# Reshaping a minibinder for an orchid repeat protein, swap by swap

The target was a pentatricopeptide repeat-containing protein from the orchid Dendrobium, possibly just one domain of it. Its binding site lay on helices toward the C-terminal end, where hydrophobic side chains sat among charged and polar ones.

Target sequence: MYDGCGDIRTAWSLFENMEDKDVISWTAMVAWLANLGQLDQARELFNRMPERDIISWTVMIDEYINENHFKEVLEIFREMQDMSVRPDEFTMVSVLTACANFGYQKST

The starting design was an 87-residue minibinder: SPSIFEVIVDLFANFEPPSPRAQKLMRELAEAAIRYKKAKSRRERRRALEEMRRIVRELLEEVGDDEHNRSFAEAIYRKIEEELEQQ

Folding the sequences together gives this model.
């Protein structure tokens, strides 16, 4: 549905006007915003999701890693654990790679 | 039960390294864990696990008696021992 629009405002309007948003439509919009680099909007929509699937968690993690937002990667991972959502092994390798590259950035 | 990878990321999310050496060991642990995941032979997998065990032993020395930090490193050590018994 959202793939037919080249304009983020048009896609957002279509999404907001959908009568029955399911987890698939929520996840597709989050993924689209994240892939466009609209991390704040993607995160805001992600937080609004009534139910989050593993794909939406993975998309947020992958994009935070891609933008070097290591603190946010760890925050999302902690949220997954709090919600008892288990990341798959590919997501784990991506997070571990980010850990190896960025490590703990606050020193005392 | 959580995977060895999940307990390692738990360390990065919750542990506050008490020293620059502890910080370096954490990065080395992540690198060794990636080698473990990508290993193509039983020998490579075991070698990576043994390296991870050595790194965690050194990390435990760095944390001393800090119960919070220690609990995360001990969880990883226990998981490594379980995996080694199964290799």
């Amino acid at each position: 549905m959202y793939d037919g629009c080249g304009d983020i405002r048009t896609a957002w309007s279509l999404f907001e006007n959908m009568e029955d948003k399911d987890v698939i439509s929520w996840t597709a919009m989050v993924a689209w915003l994240a892939n466009l680099g609209q991390l704040d909007q993607a995160r805001e929509l992600f937080n609004r999701m009534p139910e989050r699937d593993i794909i939406s968690w993975t998309v947020m993690i992958d994009e935070y890693i891609n933008e070097n937002h290591f603190k946010e990667v760890l925050e999302i991972f902690r949220e997954m654990q709090d919600m008892s959502v288990r990341p798959d092994e590919f997501t784990m390798v991506s997070v571990l790679t980010a850990c190896a590259n960025f490590g703990y950035q606050k020193s005392t | 039960s959580p995977s060895i990878f999940e307990v390692i990321v738990d360390l990065f999310a919750n542990f506050e390294p008490p020293s620059p050496r502890a910080q370096k060991l954490m990065r080395e642990l992540a690198e060794a864990a990636i080698r473990y995941k990508k290993a193509k032979s039983r020998r490579e997998r075991r070698r990576a696990l043994e390296e991870m065990r050595r790194i965690v032993r050194e990390l435990l020395e760095e944390v001393g008696d800090d119960e919070h930090n220690r609990s995360f490193a001990e969880a990883i050590y226990r998981k490594i021992e379980e995996e080694l018994e199964q290799q």

The binder met the site mainly through its first two helices. Helix 1 laid Phe5, Ile8, Val9 and Phe12 across the target's Phe77, Met92, Val95, Leu96 and Cys99, while helix 2 reached Glu89, Val93, Leu96, Thr97 and Ala100.

Every structure and binding effect here was computed, not measured. A script chose the binder swaps, and each variant was built on, and compared with, the best design so far.

## 1. F12D + E16K

The binder's Phe12 rested against the target's Cys99, while Glu16, in a loop, had no lasting contact. Computed binding fell sharply, and the variant could not be placed reliably on the target. Putting a charged aspartate where an aromatic ring had covered a nonpolar surface was the likelier cause, though the swaps were not separated.

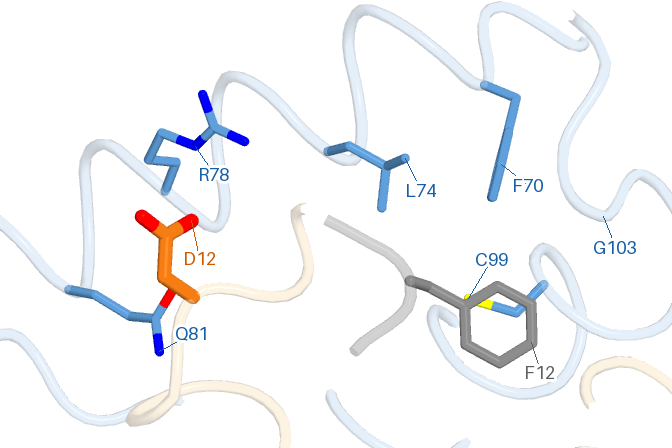
F12D laid onto the earlier design's pose, with the old side chain gray, the new one orange and target residues, including Leu74, Cys99 and Gly103, blue. Dashes in these pictures mark polar contacts in a single prediction; the description keeps to bonds found in a majority of the models.

## 2. I8A + E16D + P17F

Binder Ile8 leaned on target Leu96 and Pro17 on Tyr104, with Glu16 free. This variant was predicted to bind worse. Asp16 formed a salt bridge with target Lys106, but Ala8 only grazed Leu96, and Phe17 left Tyr104 to brush Lys106. The lost packing probably outweighed the new charge pair.

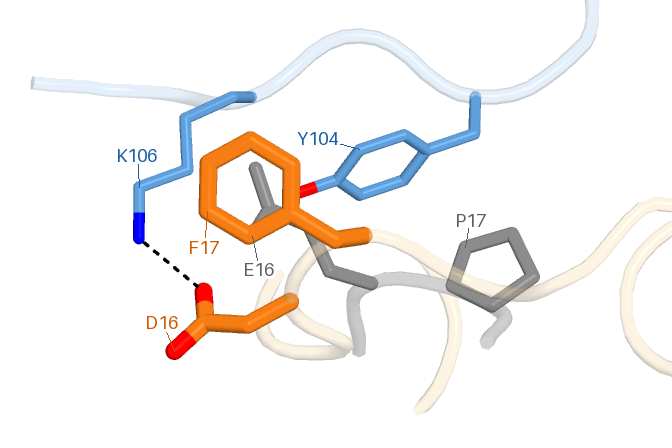
P17F and E16D near target Tyr104 and Lys106, with the old binder laid onto the new pose.

## 3. S3A + E6D

The binder's Ser3 skimmed target Arg86, while Glu6 made a salt bridge to that arginine and lay against Met92. Computed binding went down. Ala3 lost touch, Asp6 hydrogen-bonded to target Gln81 instead, and the pose shifted. Binder Val9 came away from Val95 and Ile34 from Thr97, so the cost may have come from loosened packing.

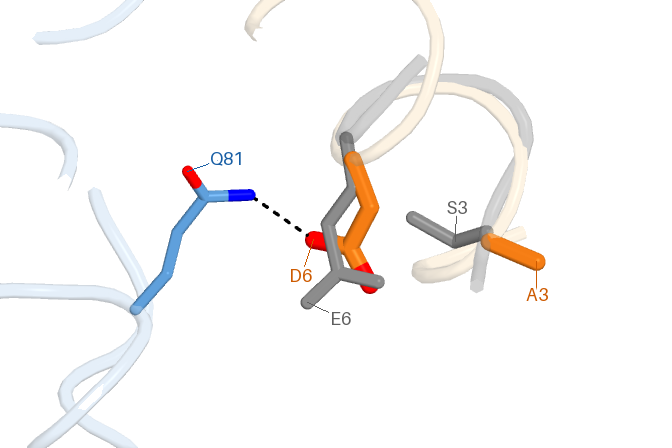
E6D and S3A with target Gln81, the old binder laid onto the new pose.

## 4. E6T + E16D

Again the binder's Glu6 started out against target Arg86 and Met92, and Glu16 was unengaged. The variant was expected to be a stronger binder and became the best design so far. Thr6 both hydrogen-bonded to target Gln81 and nestled against it, while Asp16 found no regular partner. Aspartate at position 6 had made a hydrogen bond too, so threonine's added packing may have been the difference.

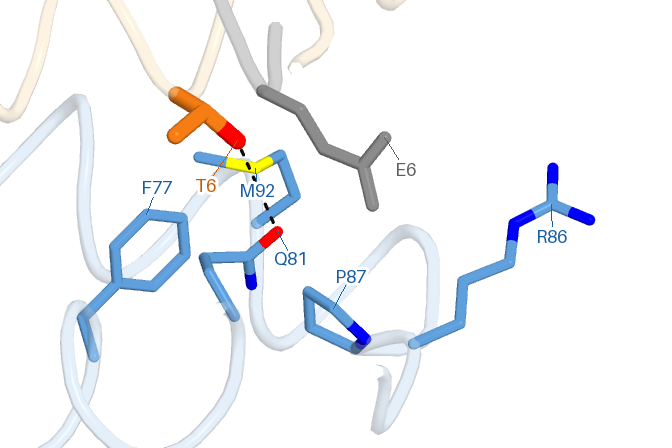
E6T among target Phe77, Gln81, Arg86 and Met92.

## 5. P17N + R27M + K37P

Binder Pro17 touched target Tyr104, Arg27 lay on Ala100 and hydrogen-bonded to its backbone, and Lys37 ran along Glu89 and Met92. Predicted binding was far worse. All three replacements made only glancing contacts, and binder Ala30 and Ala33 lost Cys99 and Leu96. Proline lacks the backbone NH that a helix relies on, so it may have distorted helix 2.

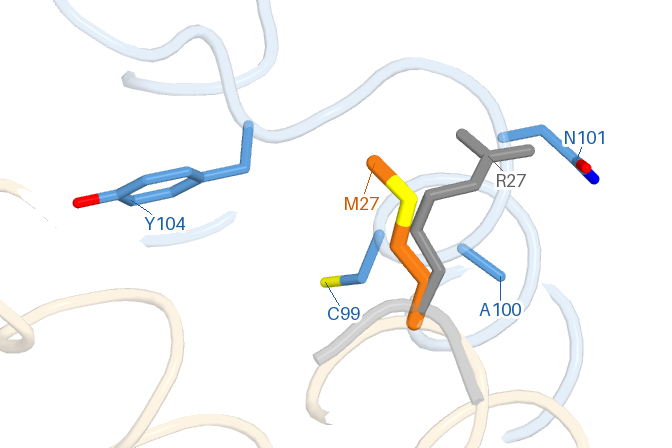
R27M beside target Cys99, Ala100 and Tyr104.

## 6. V9I + E31V + I34V

The binder's Val9 sat against target Phe77 and Val95, Glu31 grazed Ala100, and Ile34 covered Leu96 and Thr97. The result was expected to be a weaker binder. Ile9 added Leu96 and Val31 stayed marginal, but the shorter Val34 lost Thr97. Binder Thr6 and Lys37 also stopped packing against Gln81 and Glu89, suggesting that small size changes unsettled the wider fit.

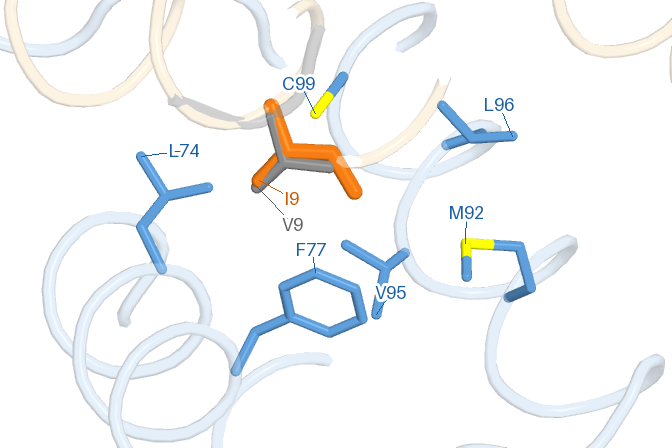
V9I surrounded by target Phe77, Val95 and Leu96.

## 7. I8T + I34L + K37S

Binder Ile8 by now only brushed target Leu96, while Ile34 met Leu96 and Thr97, and Lys37 met Glu89 and Met92. Computed binding dropped steeply. Thr8 stayed peripheral, Leu34 traded Thr97 for Val93, and Ser37 merely skimmed Leu96. A new hydrogen bond from binder Asn14 to target Arg78 apparently could not offset the lost cover over Glu89 and Met92.

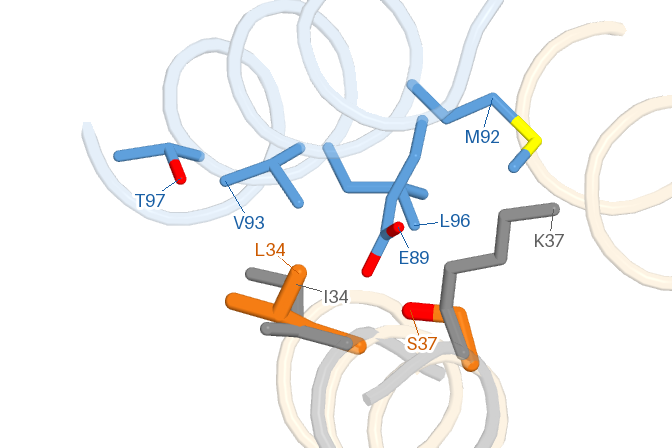
I34L and K37S facing target Glu89, Met92, Val93, Leu96 and Thr97.

## 8. F5I + A13G + K38E

The binder's Phe5 lay across target Met92 and Leu96, Ala13 touched Leu74, and Lys38 touched Val93. This combination was predicted to bind much worse. Ile5 kept the same partners, but Gly13 lost Leu74 and Glu38 disengaged. Binder Thr6 and Lys37 lost packing too. Glycine removes nonpolar surface and tends to destabilize helices, and either effect could have contributed.

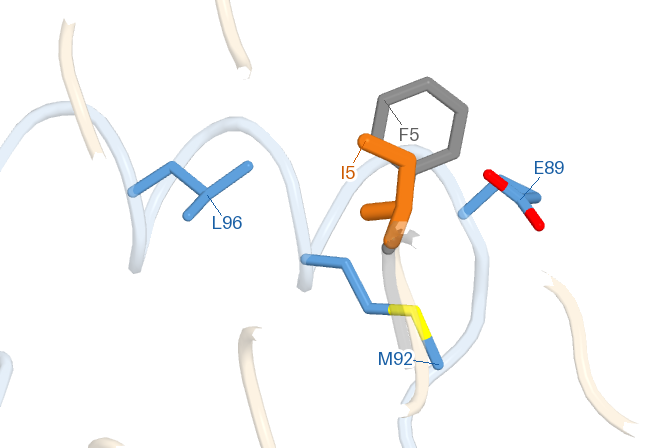
F5I near target Met92 and Leu96, with the old binder laid onto the new pose.

## 9. T6K + I8T + P17W

Binder Thr6 held target Gln81, Ile8 grazed Leu96, and Pro17 rested on Tyr104. Computed binding went down a long way. Lys6 turned to Met92, Thr8 settled against Leu96, and Trp17 moved to Lys106. Several contacts appeared elsewhere, although binder Ala30 lost Cys99. Giving up Gln81 and Tyr104 may have mattered more than those gains.

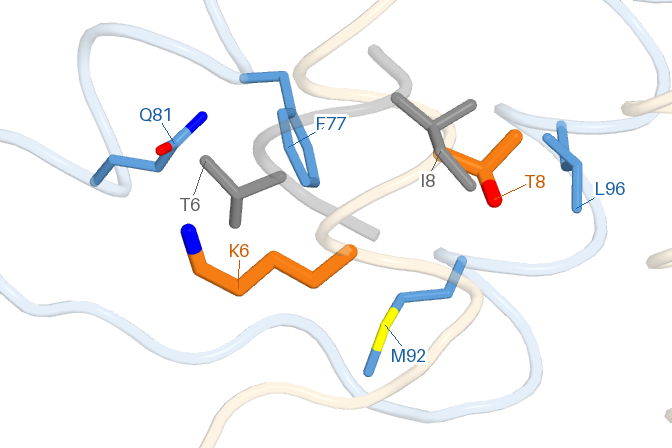
T6K and I8T with target Gln81, Met92 and Leu96.

## 10. V9A + A30L + K37R

The binder's Val9 contacted target Phe77 and Val95, Ala30 sat against Cys99 and Ala100, and Lys37 against Glu89 and Met92. The variant was expected to be a far weaker binder, and no dependable pose emerged. Shrinking position 9 could have left a hollow while enlarging position 30 pushed the helices apart, but there were no contacts to confirm this.

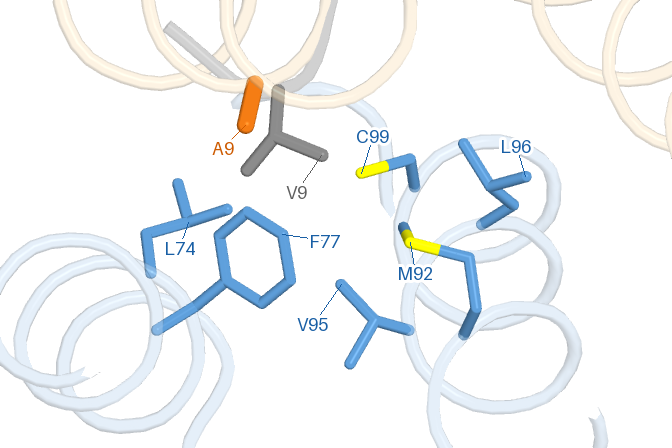
V9A laid onto the earlier design's pose, near target Phe77, Val95 and Leu96.

## 11. P17Y + R27N + A33L

Binder Pro17 met target Tyr104, Arg27 gripped Ala100, and Ala33 sat against Leu96. Predicted binding was much worse, with the placement left uncertain. Leucine may have been too bulky for alanine's spot, and asparagine too short to stand in for arginine. Every variant that replaced Pro17 had also fared poorly, though always alongside other swaps.

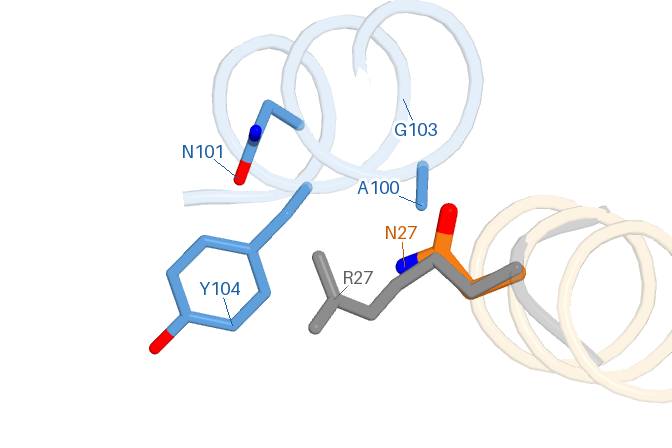
R27N near target Ala100, Gly103 and Tyr104.

## 12. A13L + F72H + K79G

The binder's Ala13 touched target Leu74, whereas its Phe72 and Lys79, on helix 4, were not part of the interface. Computed binding went up, making this the best design so far. Leu13 kept Leu74, and the helix 4 replacements stayed uninvolved. Binder Val9 traded Val95 for Leu74 and Arg78, and Asp10 settled against Arg78, while Thr6 lost its packing with Gln81. As the only swap at the interface, the larger leucine probably reseated helix 1.

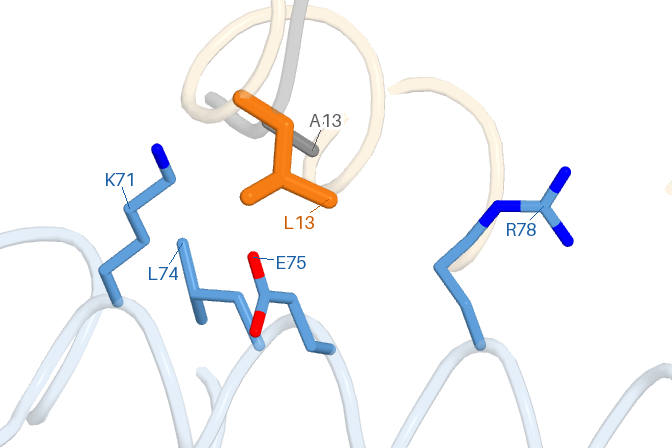
A13L beside target Lys71, Leu74, Glu75 and Arg78.

## 13. I8Y + K37I + K38F

Binder Ile8 skimmed target Leu96, Lys37 lay along Glu89 and Met92, and Lys38 touched Val93. The variant was predicted to bind far worse and had no trustworthy pose. The new aromatic rings may have crowded the interface or the binder's own fold, but no single swap could be blamed.

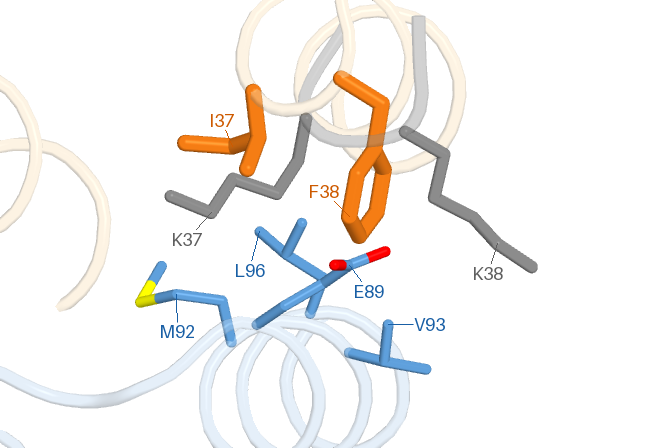
K37I and K38F facing target Glu89, Met92, Val93 and Leu96.

## 14. D10E + Q23L + R27L

The binder's Asp10 packed and formed a salt bridge with target Arg78, Gln23 touched Ser107, and Arg27 now leaned on Tyr104. Computed binding was essentially unchanged, so the swaps were not kept. Glu10 preserved the salt bridge, Leu23 added Gly103, and Leu27 moved to Ala100 and Gly103. These gains may have been cancelled as binder positions 9 and 10 lost packing against Arg78.

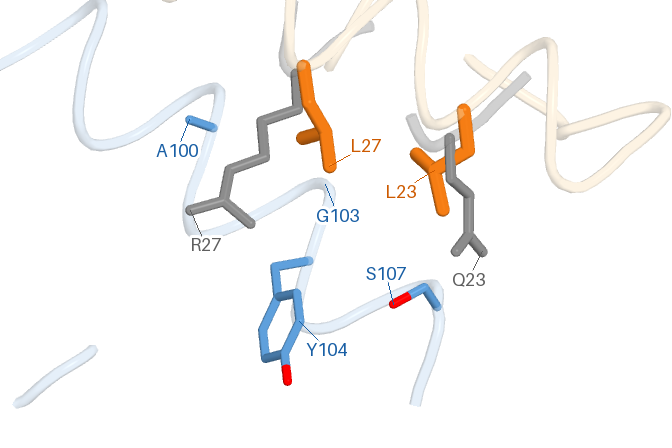
R27L and Q23L with target Ala100, Gly103, Tyr104 and Ser107.

## 15. Q23N + M26E + K37V

Binder Gln23 touched target Ser107, Met26 had no regular partner, and Lys37 lay along Glu89 and Met92. This variant was predicted to bind better and took over as the best design so far. Asn23 hydrogen-bonded to the backbone of Gly103, Glu26 formed a salt bridge with Lys106, and Val37 kept lysine's partners. The backbone of binder Phe12 also bonded to Lys106, and Leu13 reached Lys71. The new polar links likely secured this edge of the site, though no swap was tested alone.

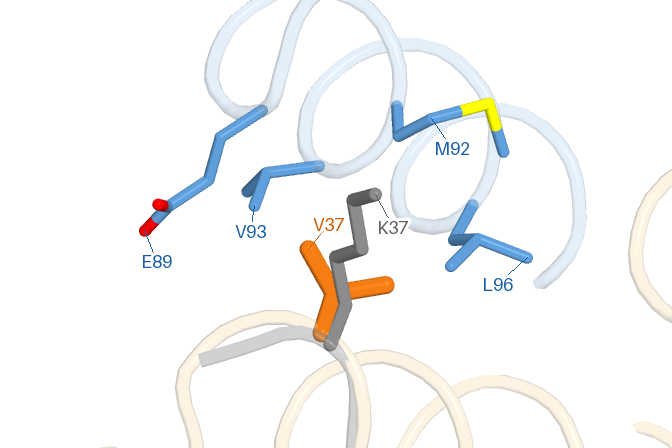
K37V among target Glu89, Met92, Val93 and Leu96.

## 16. L13E + A30L

The binder's Leu13 lay against target Lys71 and Leu74, and Ala30 against Ala100. Computed binding plunged. Glu13 gave up both partners for a salt bridge with Arg78, and Leu30 spread over Leu96, Cys99 and Ala100. Meanwhile binder Thr6 and Asp10 lost packing against Arg78, and Val9 lost Leu74. The charge pair seemed a poor trade for hydrophobic contact, and the bulk at position 30 may have pried helix 1 loose.

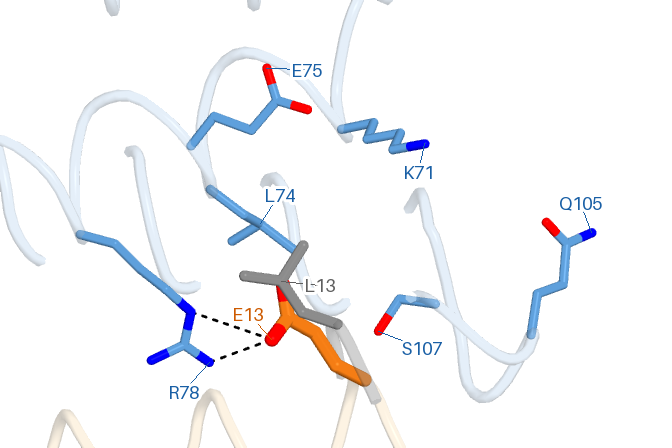
L13E beside target Lys71, Leu74, Glu75 and Arg78.

## What this target wants

The best design overall was variant 15: SPSIFTVIVDLFLNFDPPSPRANKLERELAEAAIRYVKAKSRRERRRALEEMRRIVRELLEEVGDDEHNRSHAEAIYRGIEEELEQQ

It carried E6T + A13L + E16D + Q23N + M26E + K37V + F72H + K79G. It was predicted to bind far better than the start, and its interface was modelled with confidence.

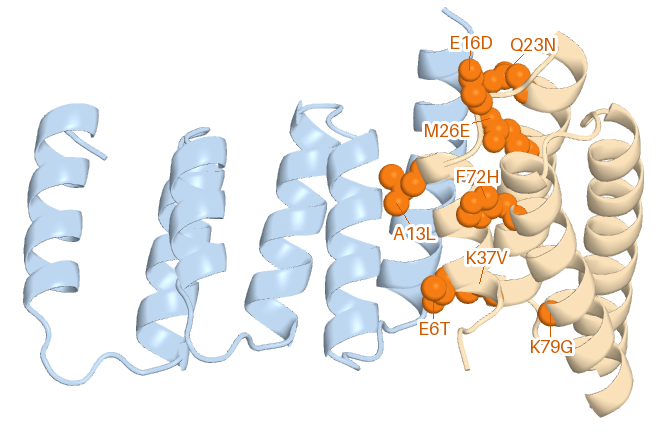
The whole final complex, with the target pale blue, the binder pale orange and side chains that differ from the start as orange spheres.

Swaps always came in groups, so these preferences remained inferences. The predictions favored a hydrophobic face on binder helix 1: Phe5 over target Met92 and Leu96, Val9 against Leu74 and Phe77, Phe12 over Cys99 and Gly103, and Leu13 against Lys71 and Leu74. On helix 2, they favored small alanines at 30 and 33, facing Ala100 and Leu96, with Ile34 on Leu96, Val37 along Glu89 and Met92, and Lys38 on Val93. Position 27 seemed to need enough length to reach the surface around Ala100 and Gly103, as arginine or leucine did.

Around the rim, the predictions favored polar partners: binder Thr6 for target Gln81, an acid at 10 for Arg78, Asn23 for the Gly103 backbone, Glu26 for Lys106, and Lys40 for Glu89. The binder's backbone at 12 and 15 also held Lys106.

They disfavored variants with acids at binder positions 12 or 13, glycine at 13, bulk at 30 or 33, proline within helix 2, or replacements for Ile8, Val9, Pro17 or Ile34. New salt bridges were no guarantee, and were best added where the hydrophobic packing could stay in place.